Tuning a nanobody against an Immunity protein 63 domain-containing protein

The starting design is a nanobody modelled against helices and loops of an Immunity protein 63 domain-containing protein, possibly a single domain of it. All structures and effects on binding are computed, not measured.

Target: MNVQEETFRGFANPVDPSPAELRSWAYQPDSVPLTSMPQDWDLLVAGDHLVATLFELAMDPACPARRFALHCLYIYAADGIRTNFRAHPKRRFRKLVEQAERVGDELMRNWAHNSRVLLARPDLFVYRDWCEGGLVRENRRL

Starting nanobody: EVQLVESGGGLVQAGGSLRLSCVASGIEVEFHVMAWYRQPPGNERDWVATIKLDITWYADSVKGRFTVSRDNAKNTLYLQMNSLEPEDTATYYCWDYNTRIWGQGTLVTVSS

Numbering is sequential along each chain, not by an antibody scheme, and every mutation is in the nanobody. In CDR2, K52 forms a salt bridge with target D79 and hydrogen bonds to the backbone of target L43 and A46, with L53, I55 and W57 packing nearby. In CDR1, E28 and F31 meet target R86. Framework W47 and CDR3 Y97 lie against the target loop carrying V15 and D16. Each variant is compared with the template, the best design so far.

What follows from F to L at position 31 with W to L at position 57? F31 rests on target T83 and R86, while W57 hydrogen bonds to the target's Q39 backbone and covers its D40, L43 and L44.

Result: The variant underperforms in silico and has no reliable pose. Lost aromatic packing may be responsible, at either position.

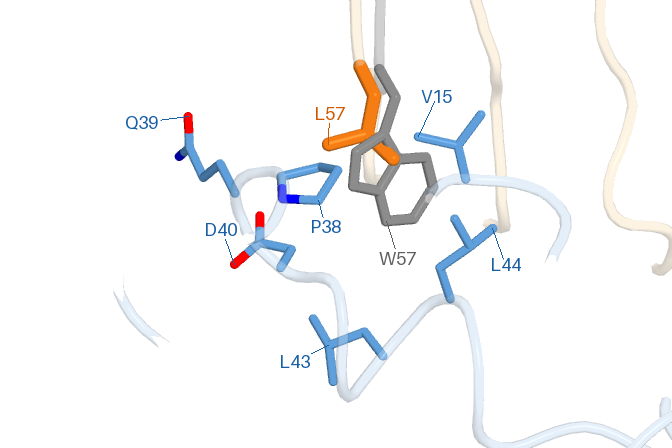
W to L at position 57, old side chain gray and new orange, with target Q39, D40, L43 and L44 in blue. In every panel, a dashed line is a polar contact in that particular model; the text goes by what most predictions agree on, which may be fewer bonds.

What about L to E at position 53 with I to L at position 55? L53 lies against target R82 and T83, and I55 against target L43.

Result: Predicted performance is about level. E53 pairs with target R82 but sits near the like charge of target D79, so attraction and repulsion may cancel. L55 only grazes target L43, and K52 loses its bond to target A46.

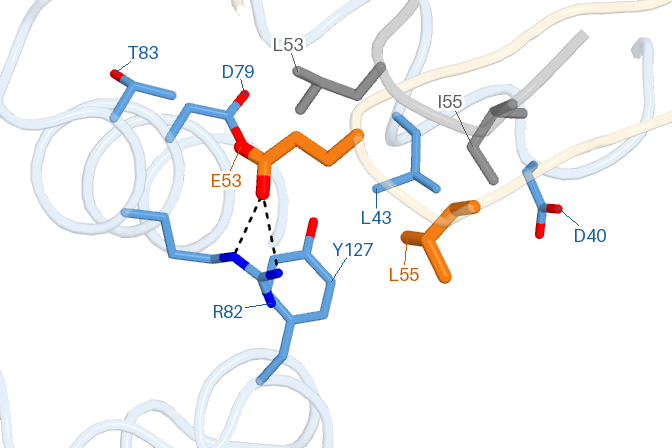
L to E at position 53 and I to L at position 55, near target L43, D79 and R82.

How does K to H at position 52 fare? K52 links target D79 with the backbone of target L43 and A46.

Result: It underperforms in silico. H52 hardly reaches target L43 and D79, although W47 and W57 gain contacts with target N13 and V15, respectively. Shorter and mostly uncharged, histidine probably cannot replace lysine's bonds.

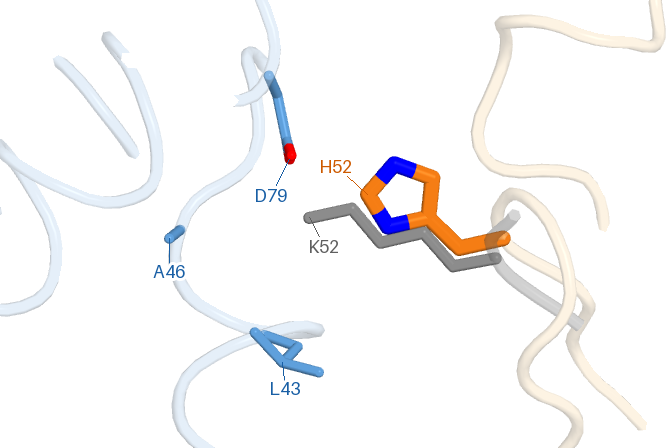
K to H at position 52, with target L43, A46 and D79.

What does F to E at position 31 do? The F31 ring contacts target T83 and R86.

Result: The template outperforms this variant in silico, and its placement is uncertain. An acid near target R86 apparently does not make up for the ring's packing.

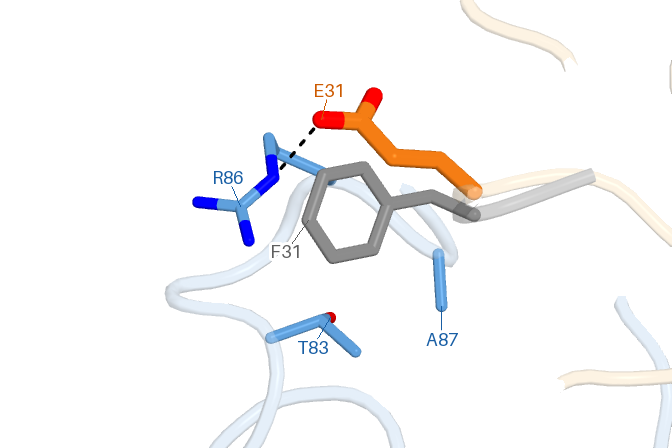
F to E at position 31, beside target T83, R86 and A87.

What if F to G at position 31 accompanies R to E at position 100? F31 leans on target T83 and R86, while R100 in CDR3 just brushes target D16.

Result: The variant roughly ties the template in silico. G31 skims target R86 and A87, and E100 has no lasting contact. New bonds may compensate: E30 forms a salt bridge with target R86, and Y37 a hydrogen bond with target D16.

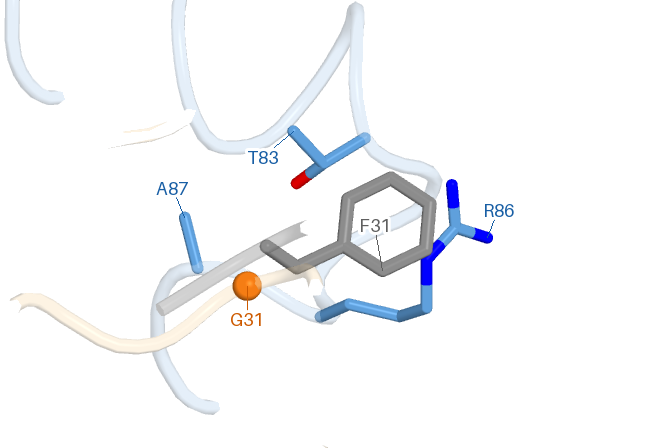
F to G at position 31, beside target T83, R86 and A87.

And F to S at position 31 with Y to K at position 97? F31 meets target T83 and R86, and Y97 bonds to the target's V15 backbone while resting on its D16.

Result: The prediction hardly moves. S31 contacts target A87, while K97 keeps the backbone bond, pairs with target D16 and reaches target H49. These contacts, and a salt bridge from E30 to target R86, may offset the lost rings.

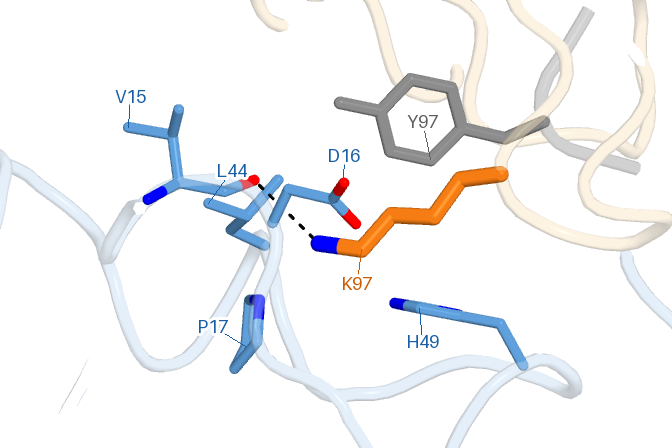
Y to K at position 97, with target V15, D16 and H49.

What comes of K to D at position 52 with L to R at position 53? K52 pairs with target D79, and L53 sits on target R82 and T83.

Result: The variant underperforms by a wide margin in silico, with no dependable pose. An acid facing target D79 is a plausible cause, though R53 may contribute.

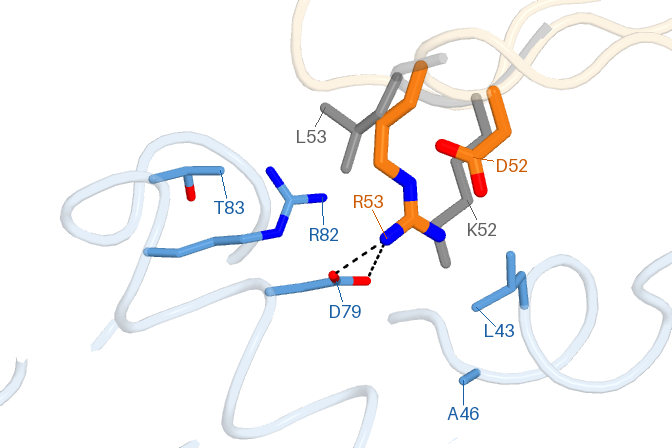
K to D at position 52 and L to R at position 53, near target D79, R82 and T83.

How does F to I at position 31 compare? It replaces the ring lying on target T83 and R86.

Result: In silico, it underperforms. I31 keeps target R86 but loses target T83, while E30 pairs with target R86. A branched chain may fit this surface less well than a flat ring.

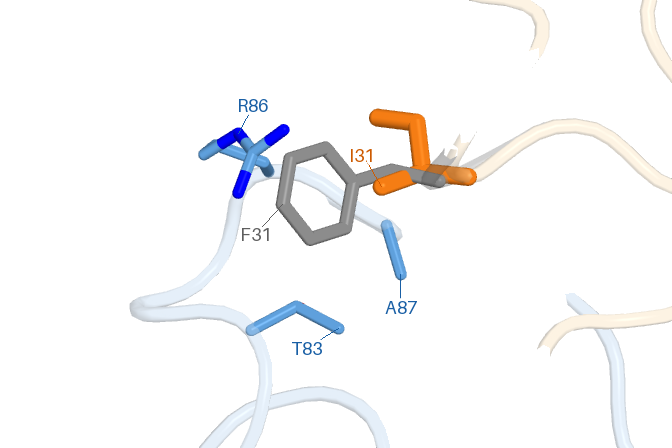
F to I at position 31, beside target T83, R86 and A87.

What about K to R at position 52 with W to H at position 57? K52 bonds to target L43, A46 and D79, and W57 spans target Q39, D40, L43 and L44.

Result: The pair underperforms heavily in silico and cannot be placed reliably. Arginine may fit poorly despite keeping the charge, or histidine may cover too little surface.

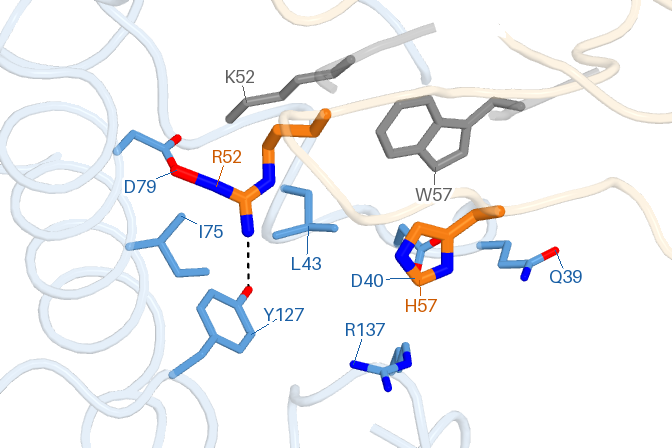
K to R at position 52 and W to H at position 57, near target Q39, D40, L43 and D79.

What does W to F at position 95 do? W95, in CDR3, makes no consistent target contact.

Result: This variant outperforms in silico and becomes the template. F95 only grazes target D16, so the contacts do not explain the gain.

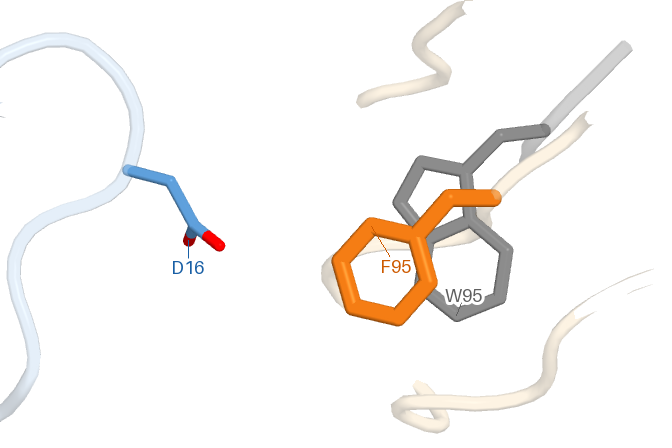
W to F at position 95, near target D16.

How does E to Q at position 28 fare with K to W at position 52? E28 forms a salt bridge with target R86, as K52 does with target D79.

Result: The variant greatly underperforms in silico, leaving its pose unresolved. Losing both charges and fitting a bulky ring into lysine's place are likely costs.

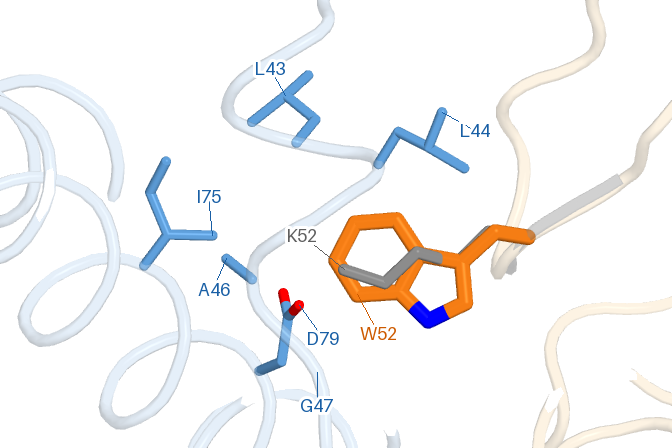
K to W at position 52, laid onto the template's pose, with target L43, A46 and D79.

What if E to Y at position 30 joins F to R at position 95? E30 has no stable contact in this template, and F95 brushes target D16.

Result: The two designs are about even in silico. Y30 stays unengaged. R95 gains a salt bridge to target D16 as R100 loses one, which suggests a simple exchange of partners, although Y37 also bonds to that aspartate.

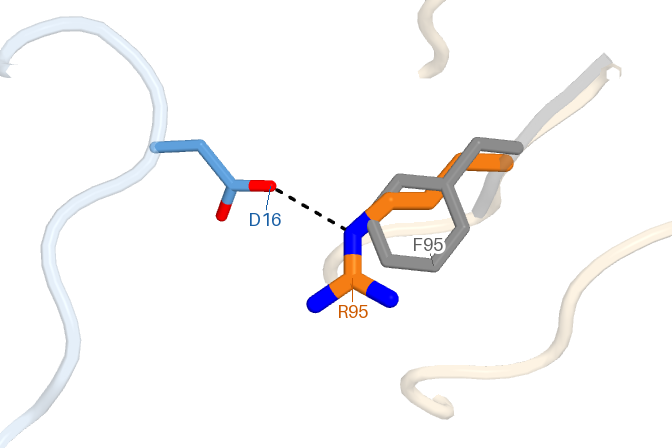
F to R at position 95, near target D16.

And F to L at position 31 with Y to Q at position 97? F31 now touches target T83, R86 and A87, and Y97 holds target V15 and D16.

Result: Computed performance is essentially unchanged. L31 retains target T83 and R86, while Q97 keeps the backbone bond to target V15 and adds a hydrogen bond to target D16. Together they seem to preserve the old roles.

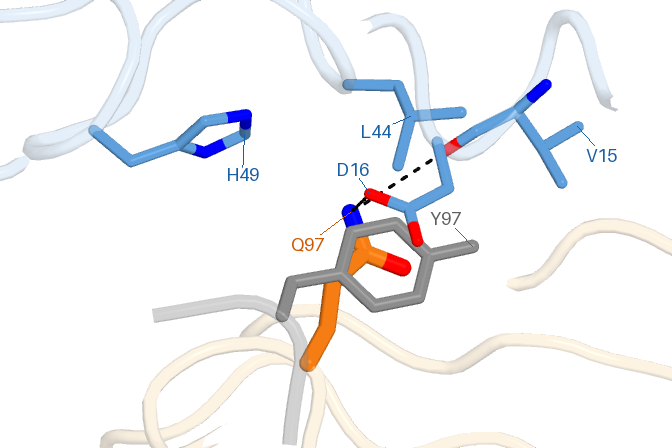
Y to Q at position 97, with target V15, D16 and H49.

What comes of F to P at position 31 with I to V at position 55? F31 covers target T83, R86 and A87, and I55 meets target L43.

Result: The variant outperforms in silico, and both mutations carry forward. P31 rests on target A87, and V55 keeps target L43. V33, K52 and L53 gain packing against target H49, L43 and A87, respectively. The loops may seat more closely, but neither mutation can be credited alone.

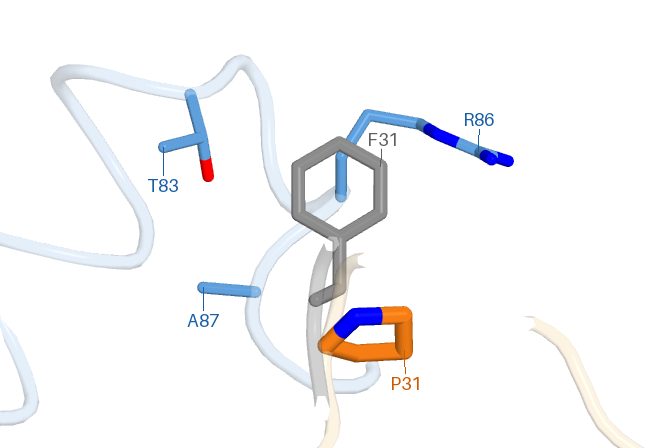
F to P at position 31, beside target T83, R86 and A87.

How does E to Q at position 30 compare? In the current template, E30 lies against target R86 and forms a salt bridge with it.

Result: It underperforms in silico. Q30 keeps the packing without the salt bridge, suggesting that the charge matters once this residue engages the target.

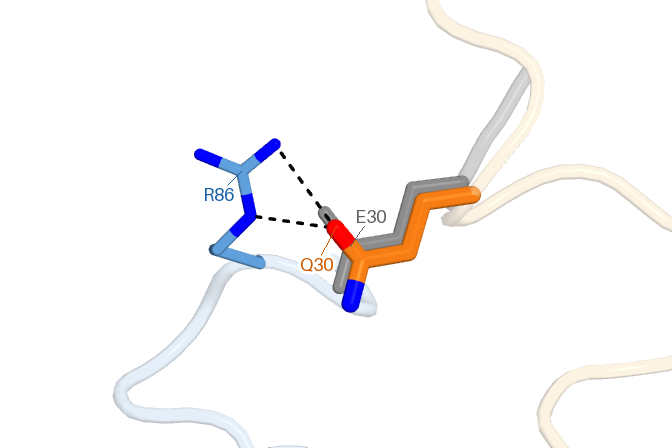
E to Q at position 30, with target R86.

What about P to M at position 31 with R to N at position 100? P31 contacts target A87, and R100 pairs with target D16.

Result: The template far outperforms this variant in silico, and no trustworthy pose emerges. The loss of proline's rigidity, the salt bridge or both could be responsible.

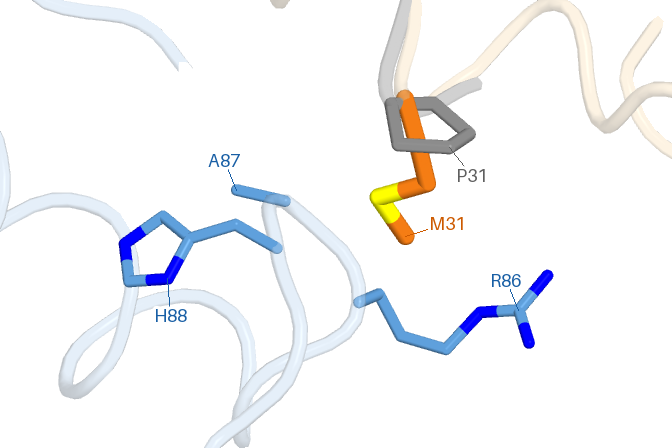
P to M at position 31, laid onto the template's pose, near target R86, A87 and H88.

What follows from V to N at position 55 with Y to M at position 97? V55 touches target L43, while Y97 bonds to the target's V15 backbone and lies against its V15, D16 and H49.

Result: Outperforming in silico, this variant becomes the template. N55 only skims target L43 and R82, and M97 rests on target D16 without the backbone bond. These sparser contacts do not account for the improvement.

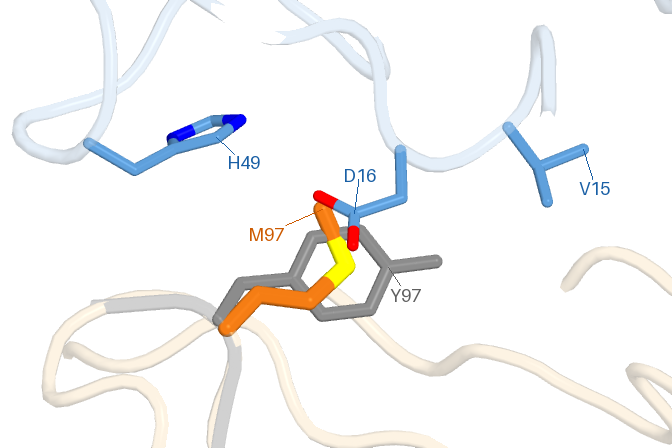
Y to M at position 97, with target V15, D16 and H49.

How does T to K at position 50 fare with L to R at position 53? In CDR2, T50 grazes target L44, and L53 now sits against target D79 and A87.

Result: The variant underperforms severely in silico and has no settled pose. Two long, positive side chains may crowd K52 or repel target R82.

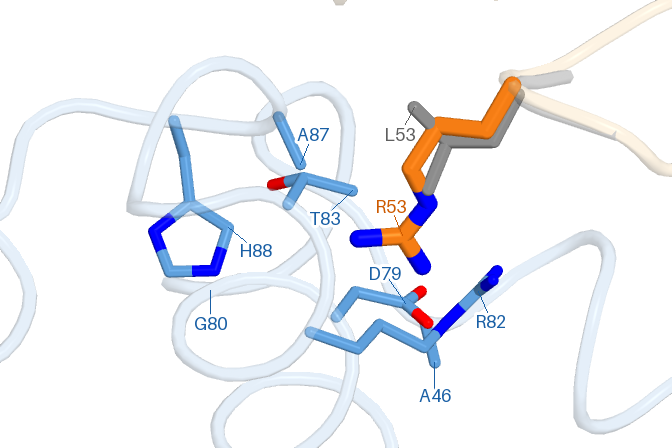
L to R at position 53, laid onto the template's pose, near target D79, R82 and A87.

The best design far outperforms the start in silico and has a confidently predicted interface. It carries F to P at position 31, I to N at position 55, W to F at position 95 and Y to M at position 97.

Final nanobody: EVQLVESGGGLVQAGGSLRLSCVASGIEVEPHVMAWYRQPPGNERDWVATIKLDNTWYADSVKGRFTVSRDNAKNTLYLQMNSLEPEDTATYYCFDMNTRIWGQGTLVTVSS

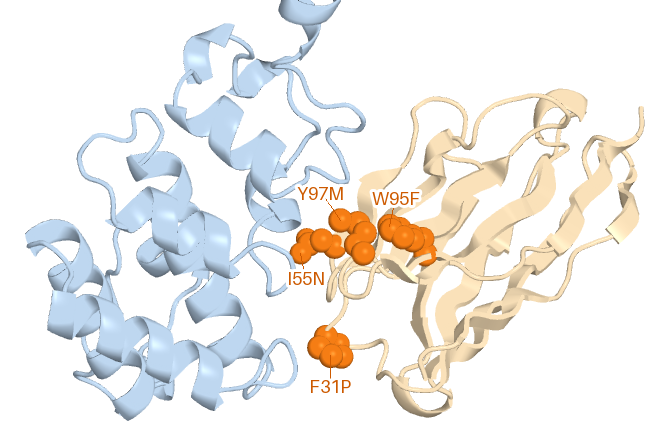
The whole final complex, target pale blue and nanobody pale orange, with side chains that differ from the start as orange spheres.

What does this target want from a binder? The predictions favor a CDR2 anchor: lysine at 52 for target D79 and the nearby backbone, and tryptophan at 57 across target D40, L43 and L44. Beside them, L53 lies on target D79 and A87, and D54 pairs with target R82. In CDR1 they favor an acid at 30 facing target R86, with proline at 31 against target A87.

Around the target's V15 and D16, the favored design uses W47 and M97 for packing and R100 for charge, with phenylalanine preferred to tryptophan at 95. Positions 55 and 97 accept varied side chains, though both are tested only alongside other mutations. The predictions argue against replacing K52, neutralizing an engaged E30, or putting glutamate or isoleucine at 31. On the weaker evidence of paired mutations, they also disfavor shrinking W57 or placing arginine at 53.